Biochemist: A helical glutamate on our target, the molybdopterin synthase sulfur carrier subunit from Cellulomonas, faces both a lysine and another glutamate on the antibody Fv binder. I number each chain sequentially.

The target is: MALVRYTAAAAEAAGIAAEQVPASTVGELRAQVLTRHGGELAQLIGRCSFVVDGVASDDGAALGPSDVVDVVPDL

The starting Fv is: VH: QVQLVESGAEVKKPGSSVKVSCKASGGSLNDYVFSWVRQAPGQGPEWMGGILPIIDMTKYAPKFQGRVTITADDFAGTVYMELSSLRSEDTAMYYCAKHALNIPAPVPDVWGKGTTVTVSS VL: QSVLTQPPSVSAAPGQKVTISCSGSSSIIEDGFVSWYQQLPGTAPKLLIYDNKKRPSGIPDRFSGSKSGTSATLGITGLQTGDEADYYCGTLDYYEPLSLVFGGGTKLTVL

Backbone model:
Amino acid sequence: MALVRYTAAAAEAAGIAAEQVPASTVGELRAQVLTRHGGELAQLIGRCSFVVDGVASDDGAALGPSDVVDVVPDL
Amino acid sequence: QVQLVESGAEVKKPGSSVKVSCKASGGSLNDYVFSWVRQAPGQGPEWMGGILPIIDMTKYAPKFQGRVTITADDFAGTVYMELSSLRSEDTAMYYCAKHALNIPAPVPDVWGKGTTVTVSS
Amino acid sequence: QSVLTQPPSVSAAPGQKVTISCSGSSSIIEDGFVSWYQQLPGTAPKLLIYDNKKRPSGIPDRFSGSKSGTSATLGITGLQTGDEADYYCGTLDYYEPLSLVFGGGTKLTVL
Repeated sequence: MALVRYTAAAAEAAGIAAEQVPASTVGELRAQVLTRHGGELAQLIGRCSFVVDGVASDDGAALGPSDVVDVVPDL
Repeated sequence: QVQLVESGAEVKKPGSSVKVSCKASGGSLNDYVFSWVRQAPGQGPEWMGGILPIIDMTKYAPKFQGRVTITADDFAGTVYMELSSLRSEDTAMYYCAKHALNIPAPVPDVWGKGTTVTVSS
Repeated sequence: QSVLTQPPSVSAAPGQKVTISCSGSSSIIEDGFVSWYQQLPGTAPKLLIYDNKKRPSGIPDRFSGSKSGTSATLGITGLQTGDEADYYCGTLDYYEPLSLVFGGGTKLTVL
């Protein structure tokens, strides 16, 4: 489980500030968020940066159980 | 509604490979999750794998890992499934199916009509 | 050896109610997202219920879904002869993205 925090438009679209999501990579996390949330968030999430410990990470990046991921909409 | 059309029926020899295409009309593949599901005669559906084209993610059922490859070509509007090292037990109806990313907790809601792959030995 | 277990057959008369069960592990049923499909002979499966209890547009409310613990149930009221079909439960895995599992199916006979 990773702790996901939503910021800006992503938080508004998700209707929640944070949640625990099962994923072992950033790509898996993006897929879980894409497929579990409908509407506005699903449309945004493919174009969001996933920031692990302050570093924007690509989809191949591994996630540990203590990792916190910020979902930041791209401008 | 978006329609899915699989390629035509195939008869294959054991040990060969088959590649089935699924043409999706009416939008970008990036708006959907696609699944490949097969159904042997008299059996229930069996999920083989799926693809989320927008992030180029594929997942395969453990039974098919190493024998199945799923790909998508957004320019052609087509999803492919290739199954290698065919055996007689692979004789089945093969479906592509999809659901839109705008549906929470989604499962396949649009299915193609299916295509038969027959492995004769 | 399906991960999801359904009775092989059920039957009822026109106008009656029938239920079809689907059981599995807590990780597949309780944590997962249950769906139900109708398959008429010679056709592809048709989605009846998703997300445990939701109906897609065009599915009449005589079809209902519920889930309790490790068991899910499809309910069909006001049975019609056209309801004679195979019915499959399915789950979207909670832990592995995109991953689906289907039951072995239940044949409904309307007598």

Structural biologist: That is target E28, which forms a salt bridge with heavy-chain K59 and lies near light-chain E96. Its helix continues through A31, Q32, L34, T35 and R36 toward a loop containing G39. All structures and binding effects here are model predictions, so experiments could tell a different story.

Biochemist: Each trial modifies the best design so far, the template. If heavy-chain M57N + light-chain Y94E + E96T were the only differences, would binding stay the same?

Structural biologist: No, predicted binding drops sharply. Heavy-chain M57 rests against target G27, E28 and A31, while light-chain Y94 contacts target P22 and R36. Shrinking these side chains and making them more polar may outweigh removing the like charge near E28, but the variant has no reliable pose to check.

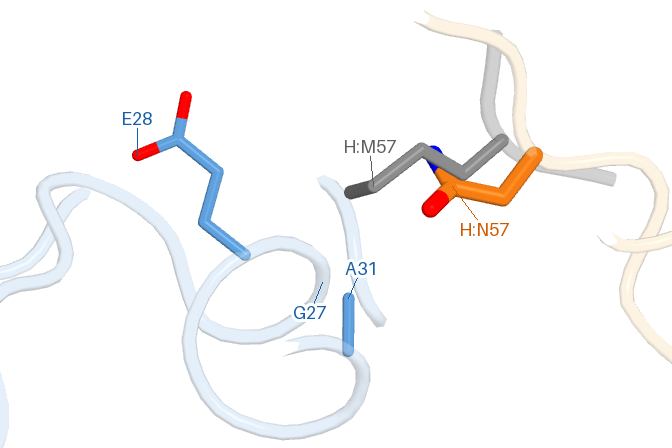
Heavy-chain M57N is overlaid on the template's pose near target G27, E28 and A31, with the old side chain gray, the new one orange and target residues blue. Dashes in these pictures mark polar contacts in a single prediction; the text follows the consensus of the predictions, so the two can differ.

Biochemist: True or false: heavy-chain V33N changes binding very little.

Structural biologist: False; predicted binding deteriorates. The valine only grazes target T35, and the variant cannot be placed with confidence. Perhaps valine supports the surrounding loops better than polar asparagine does.

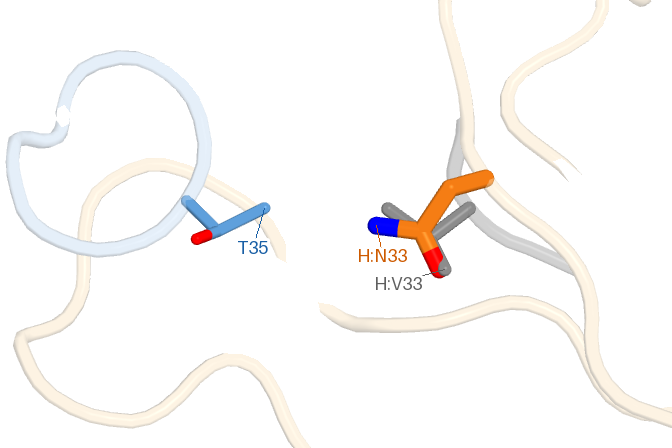
Heavy-chain V33N is overlaid on the template's pose beside target T35.

Biochemist: Summarise what heavy-chain I55L does to binding.

Structural biologist: It is essentially unaltered in the prediction. Leucine keeps isoleucine's contacts with target R30 and A31 and also reaches L34, as does heavy-chain L52 now. Either hydrophobic shape seems to fit, and the added contacts bring no clear benefit.

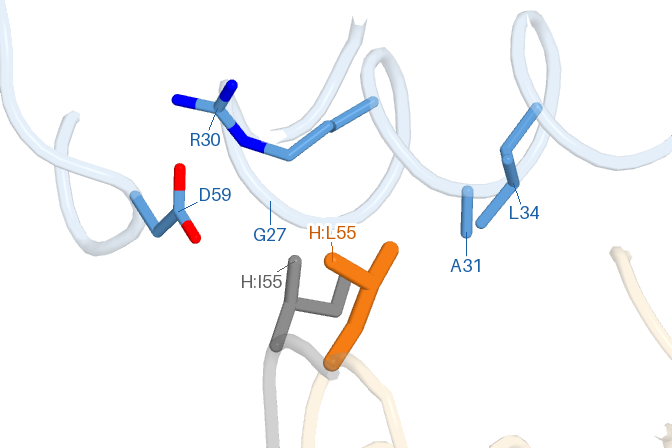
Heavy-chain I55L is shown with target G27, R30, A31, L34 and D59.

Biochemist: Does heavy-chain L101I leave binding better or worse?

Structural biologist: Worse, by prediction. The leucine sits against target L34, and the isoleucine variant has no dependable pose. Branching closer to the backbone may fit poorly in this template's surroundings.

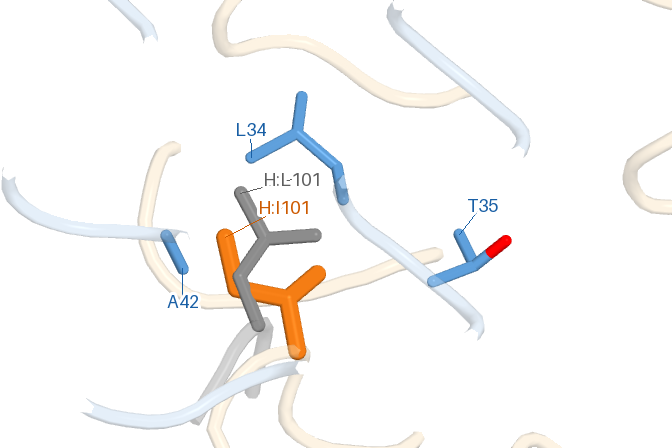
Heavy-chain L101I is shown with target L34, T35 and A42.

Biochemist: With heavy-chain M57L + light-chain P97R, would binding hold steady?

Structural biologist: No, it is expected to fall steeply. Light-chain P97 nestles against target A31 and Q32, where arginine may be too bulky, and leucine may cover the helix less well than heavy-chain M57. The pose is uncertain, and either replacement could be responsible.

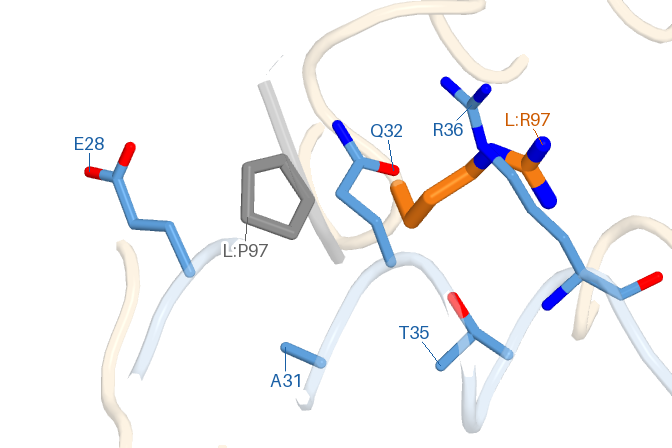
Light-chain P97R is overlaid on the template's pose near target E28, A31, Q32, T35 and R36.

Biochemist: True or false: heavy-chain M57F makes little difference.

Structural biologist: False; predicted binding improves greatly, and this becomes the template. Phenylalanine meets the same target G27, E28 and A31. Glycine and alanine leave a shallow patch on the helix, which a flat, rigid ring plausibly covers better than flexible methionine. Heavy-chain L52 also gains target L34, while light-chain P97 loses A31.

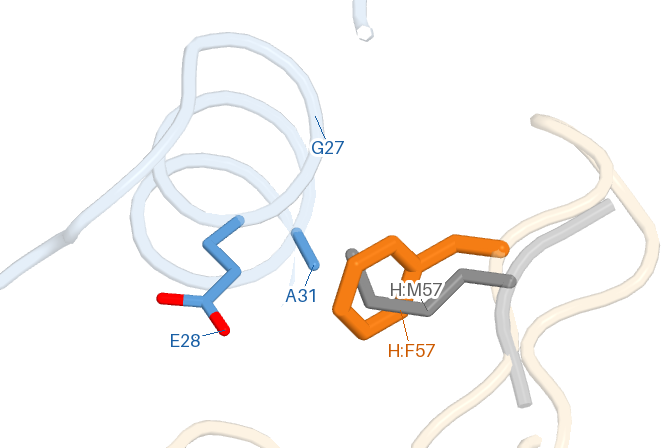
Heavy-chain M57F is shown with target G27, E28 and A31.

Biochemist: What is the consequence of heavy-chain F57I + P106L?

Structural biologist: Much weaker predicted binding, with no trustworthy pose. Isoleucine gives up the flat face over target G27 and A31. Heavy-chain P106 has no steady target contact in this template, but replacing a proline could loosen its loop.

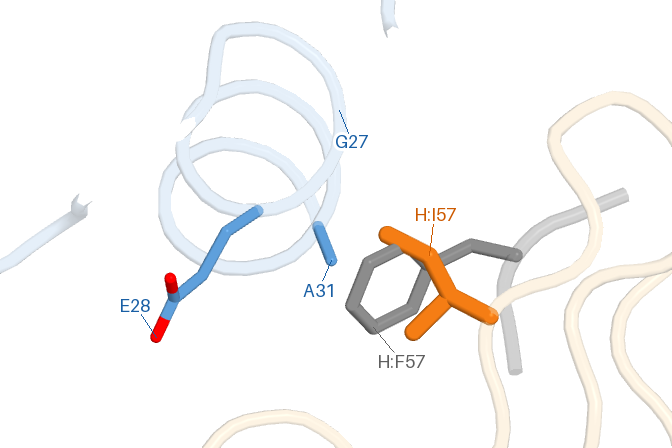
Heavy-chain F57I is shown with target G27, E28 and A31.

Biochemist: Tell me whether heavy-chain I54V + F57H binds better or worse.

Structural biologist: Far worse in the model, and the placement is unclear. Histidine keeps a ring, but a smaller, more polar one that may suit the patch at target A31 poorly. Valine also shortens a side chain that just brushes target L34 and A42, so the effects cannot be separated.

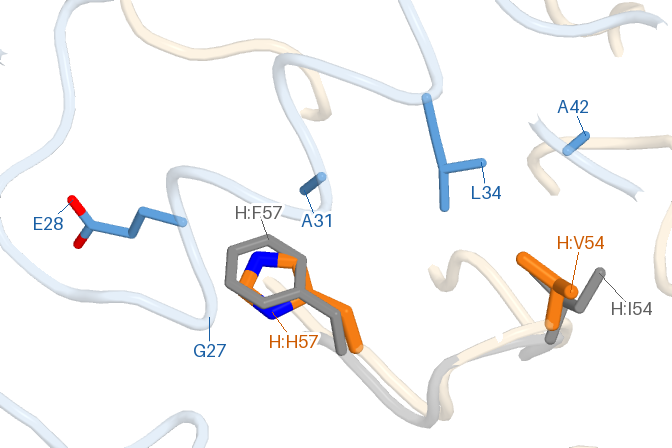
Heavy-chain I54V + F57H is shown with target G27, E28, A31, L34 and A42.

Biochemist: Would binding remain the same with heavy-chain F57Q + P104G + light-chain Y95L?

Structural biologist: No, the computed loss is large. The variant gives up the ring over target A31 and the tyrosine against target P22, while glycine replaces a proline that skims target R36. Lost surface and a floppier loop could both matter, though no convincing pose emerges.

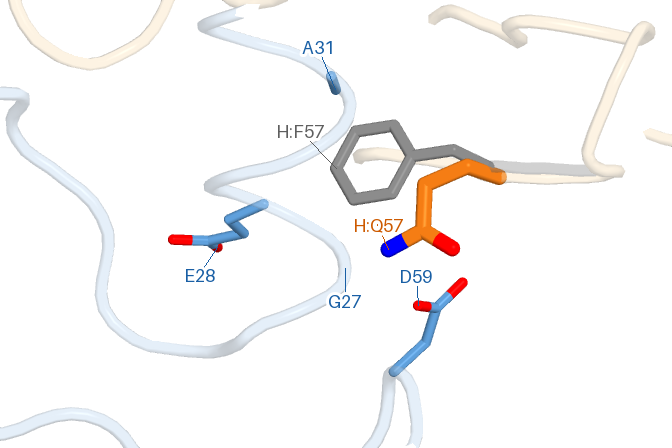
Heavy-chain F57Q is overlaid on the template's pose near target G27, E28, A31 and D59.

Biochemist: True or false: heavy-chain V33I + I55R + F57L has little effect.

Structural biologist: False; modelled binding deteriorates badly, leaving the pose unresolved. Heavy-chain I55 lies against target R30, A31 and L34, so arginine would bring positive charge beside another arginine and a hydrophobic patch. The loss of the neighbouring ring, or extra bulk near target T35, may contribute too.

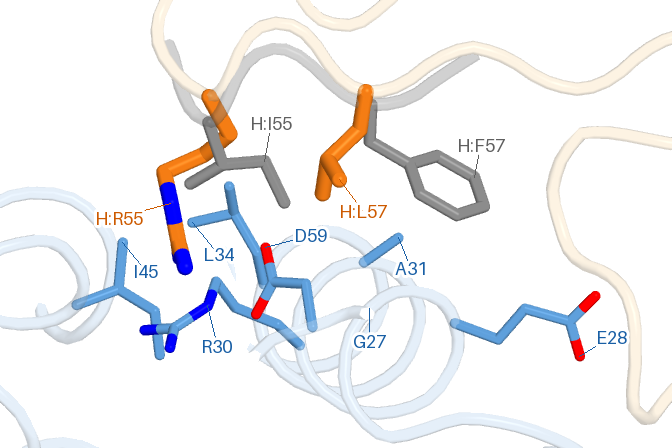
Heavy-chain I55R + F57L is overlaid on the template's pose near target G27, E28, R30, A31, L34, I45 and D59.

Biochemist: Sum up heavy-chain V33L + L101T + light-chain L98I.

Structural biologist: Greatly reduced predicted binding, without a settled pose. In this template, heavy-chain L101 contacts target L34 and T35 and makes a backbone hydrogen bond with G39. Threonine offers less hydrophobic surface there. The other replacements reshape residues lightly touching target T35 and may share the blame.

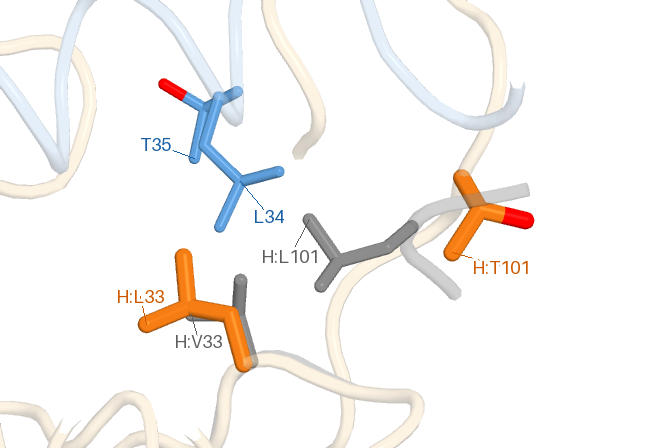
Heavy-chain V33L + L101T is overlaid on the template's pose beside target L34 and T35.

Biochemist: Is heavy-chain L101I + light-chain P97A better or worse?

Structural biologist: Better, the model predicts, and it becomes the template. Heavy-chain I101 keeps target L34 and reaches A42, giving up T35 and the bond to G39, while heavy-chain I55 loses L34. Light-chain A97 stays against target E28 and Q32 and adds a backbone hydrogen bond to E28. Unlike proline, alanine has an amide hydrogen to donate.

L101I alone was unfavourable earlier, so alanine may supply the gain. But that earlier template also lacked heavy-chain F57, so the credit remains uncertain.

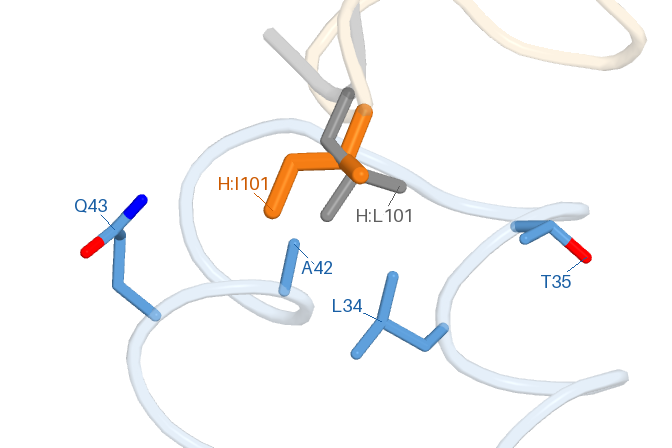
Heavy-chain L101I is shown with target L34, T35, A42 and Q43.

Biochemist: If only light-chain Y94F + Y95S changed, would binding be preserved?

Structural biologist: No, predicted binding decreases sharply. F94 keeps its backbone bond to target Q32 and still leans on R36, but loses the hydrogen bonds to R36 and the contact with P22. S95 hardly reaches target P22 or Q32 and loses its bond to Q32. Light-chain E96 and A97 also ease away from target E28, suggesting that the whole loop sits less snugly.

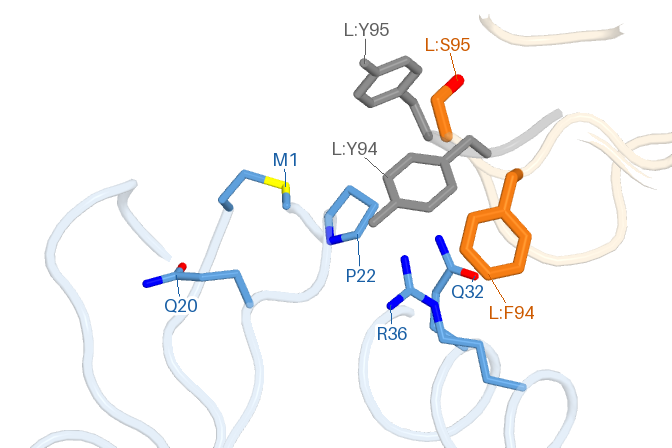
Light-chain Y94F + Y95S is shown with target M1, Q20, P22, Q32 and R36.

Biochemist: True or false: heavy-chain F57N + A105T + light-chain A97Q hardly affects binding.

Structural biologist: False; the predicted decline is severe. Asparagine replaces the ring over target A31, and larger side chains replace the alanines that bond through their backbones to target T35 and E28. Crowding could disturb those close approaches, but the pose is too uncertain to say.

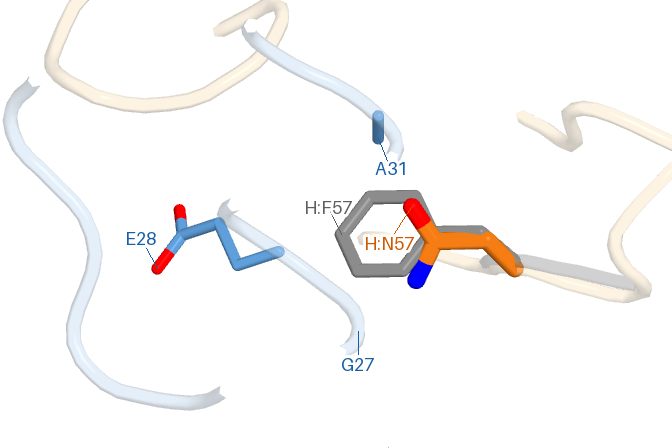
Heavy-chain F57N is overlaid on the template's pose near target G27, E28 and A31.

Biochemist: How would you summarise heavy-chain N102K + I103Y + P104R?

Structural biologist: Enhanced binding in the prediction, making this the template. The old residues only skim target T35 through G39. Now K102 makes a backbone hydrogen bond with target G39, R104 lies against H37, and Y103 lightly touches G38 and G39. Heavy-chain I55 regains target L34, and P106 regains T35. No new salt bridge appears, so I infer a better-seated loop, without crediting any single replacement.

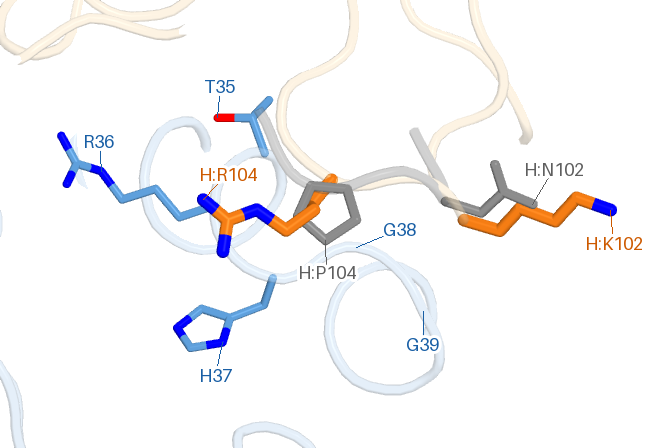
Heavy-chain N102K + P104R is shown with target T35, R36, H37, G38 and G39.

Biochemist: Tell me whether light-chain Y94G improves or weakens binding.

Structural biologist: Neither; predicted binding is about equal. Glycine keeps a backbone bond to target R36 but loses the tyrosine's other contacts with P22, Q32 and R36. Light-chain F33 now meets target R36 and A97 meets A31, perhaps compensating. This hints that Y95S drove the earlier paired loss, although it was never tried alone. The template keeps Y94.

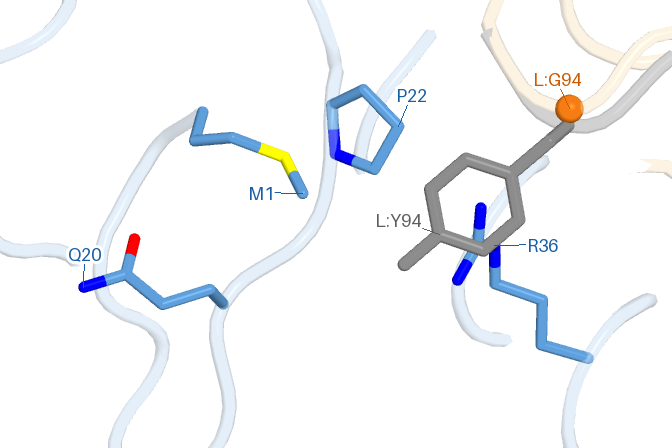
Light-chain Y94G is shown with target M1, Q20, P22 and R36.

Biochemist: Would heavy-chain F57D + K59T leave binding unchanged?

Structural biologist: No, it is predicted to be far weaker, with no credible pose. Threonine cannot make lysine's salt bridge to target E28, and aspartate puts negative charge beside that glutamate in place of the ring. Both plausibly hurt.

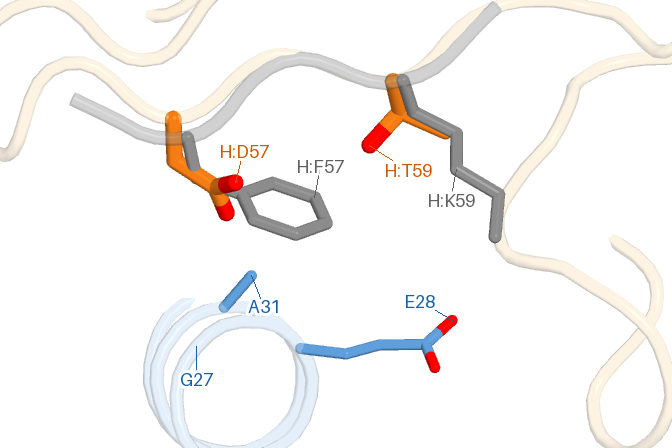
Heavy-chain F57D + K59T is overlaid on the template's pose near target G27, E28 and A31.

Biochemist: Which design comes out best overall?

Structural biologist: The one carrying heavy-chain M57F + L101I + N102K + I103Y + P104R and light-chain P97A. Its modelled interface is confident, and its predicted binding is far better than the starting Fv's.

Its sequence is: VH: QVQLVESGAEVKKPGSSVKVSCKASGGSLNDYVFSWVRQAPGQGPEWMGGILPIIDFTKYAPKFQGRVTITADDFAGTVYMELSSLRSEDTAMYYCAKHAIKYRAPVPDVWGKGTTVTVSS VL: QSVLTQPPSVSAAPGQKVTISCSGSSSIIEDGFVSWYQQLPGTAPKLLIYDNKKRPSGIPDRFSGSKSGTSATLGITGLQTGDEADYYCGTLDYYEALSLVFGGGTKLTVL

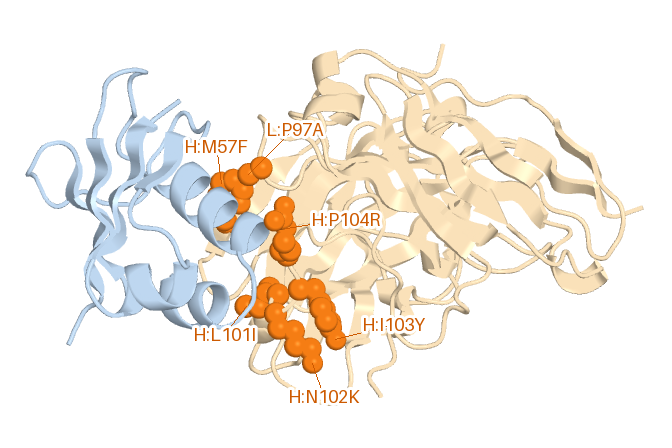
The final complex shows the target in pale blue, the binder in pale orange and side chains that differ from the start as orange spheres.

Biochemist: So what does this target want from a binder?

Structural biologist: The predictions most clearly favor a flat hydrophobic ring at heavy-chain 57, over target G27, E28 and A31. Around it, they favor aliphatic side chains at heavy-chain 52, 55 and 101, covering target A31, L34 and A42, and lysine at 59 to pair with E28. Heavy-chain K102, Y103 and R104 are favored as a set along target H37 to G39.

Small residues at heavy-chain 105 and light-chain 97 appear to suit backbone bonding to target T35 and E28. Light-chain Y95 against target P22 looks worth keeping, whereas light-chain 94 tolerates glycine.

The predictions argue against asparagine at heavy-chain 33 and, less firmly because the replacements came in groups, against polar or aliphatic substitutes for the heavy-chain 57 ring, bulk at light-chain 97, and like charges beside target E28 or R30.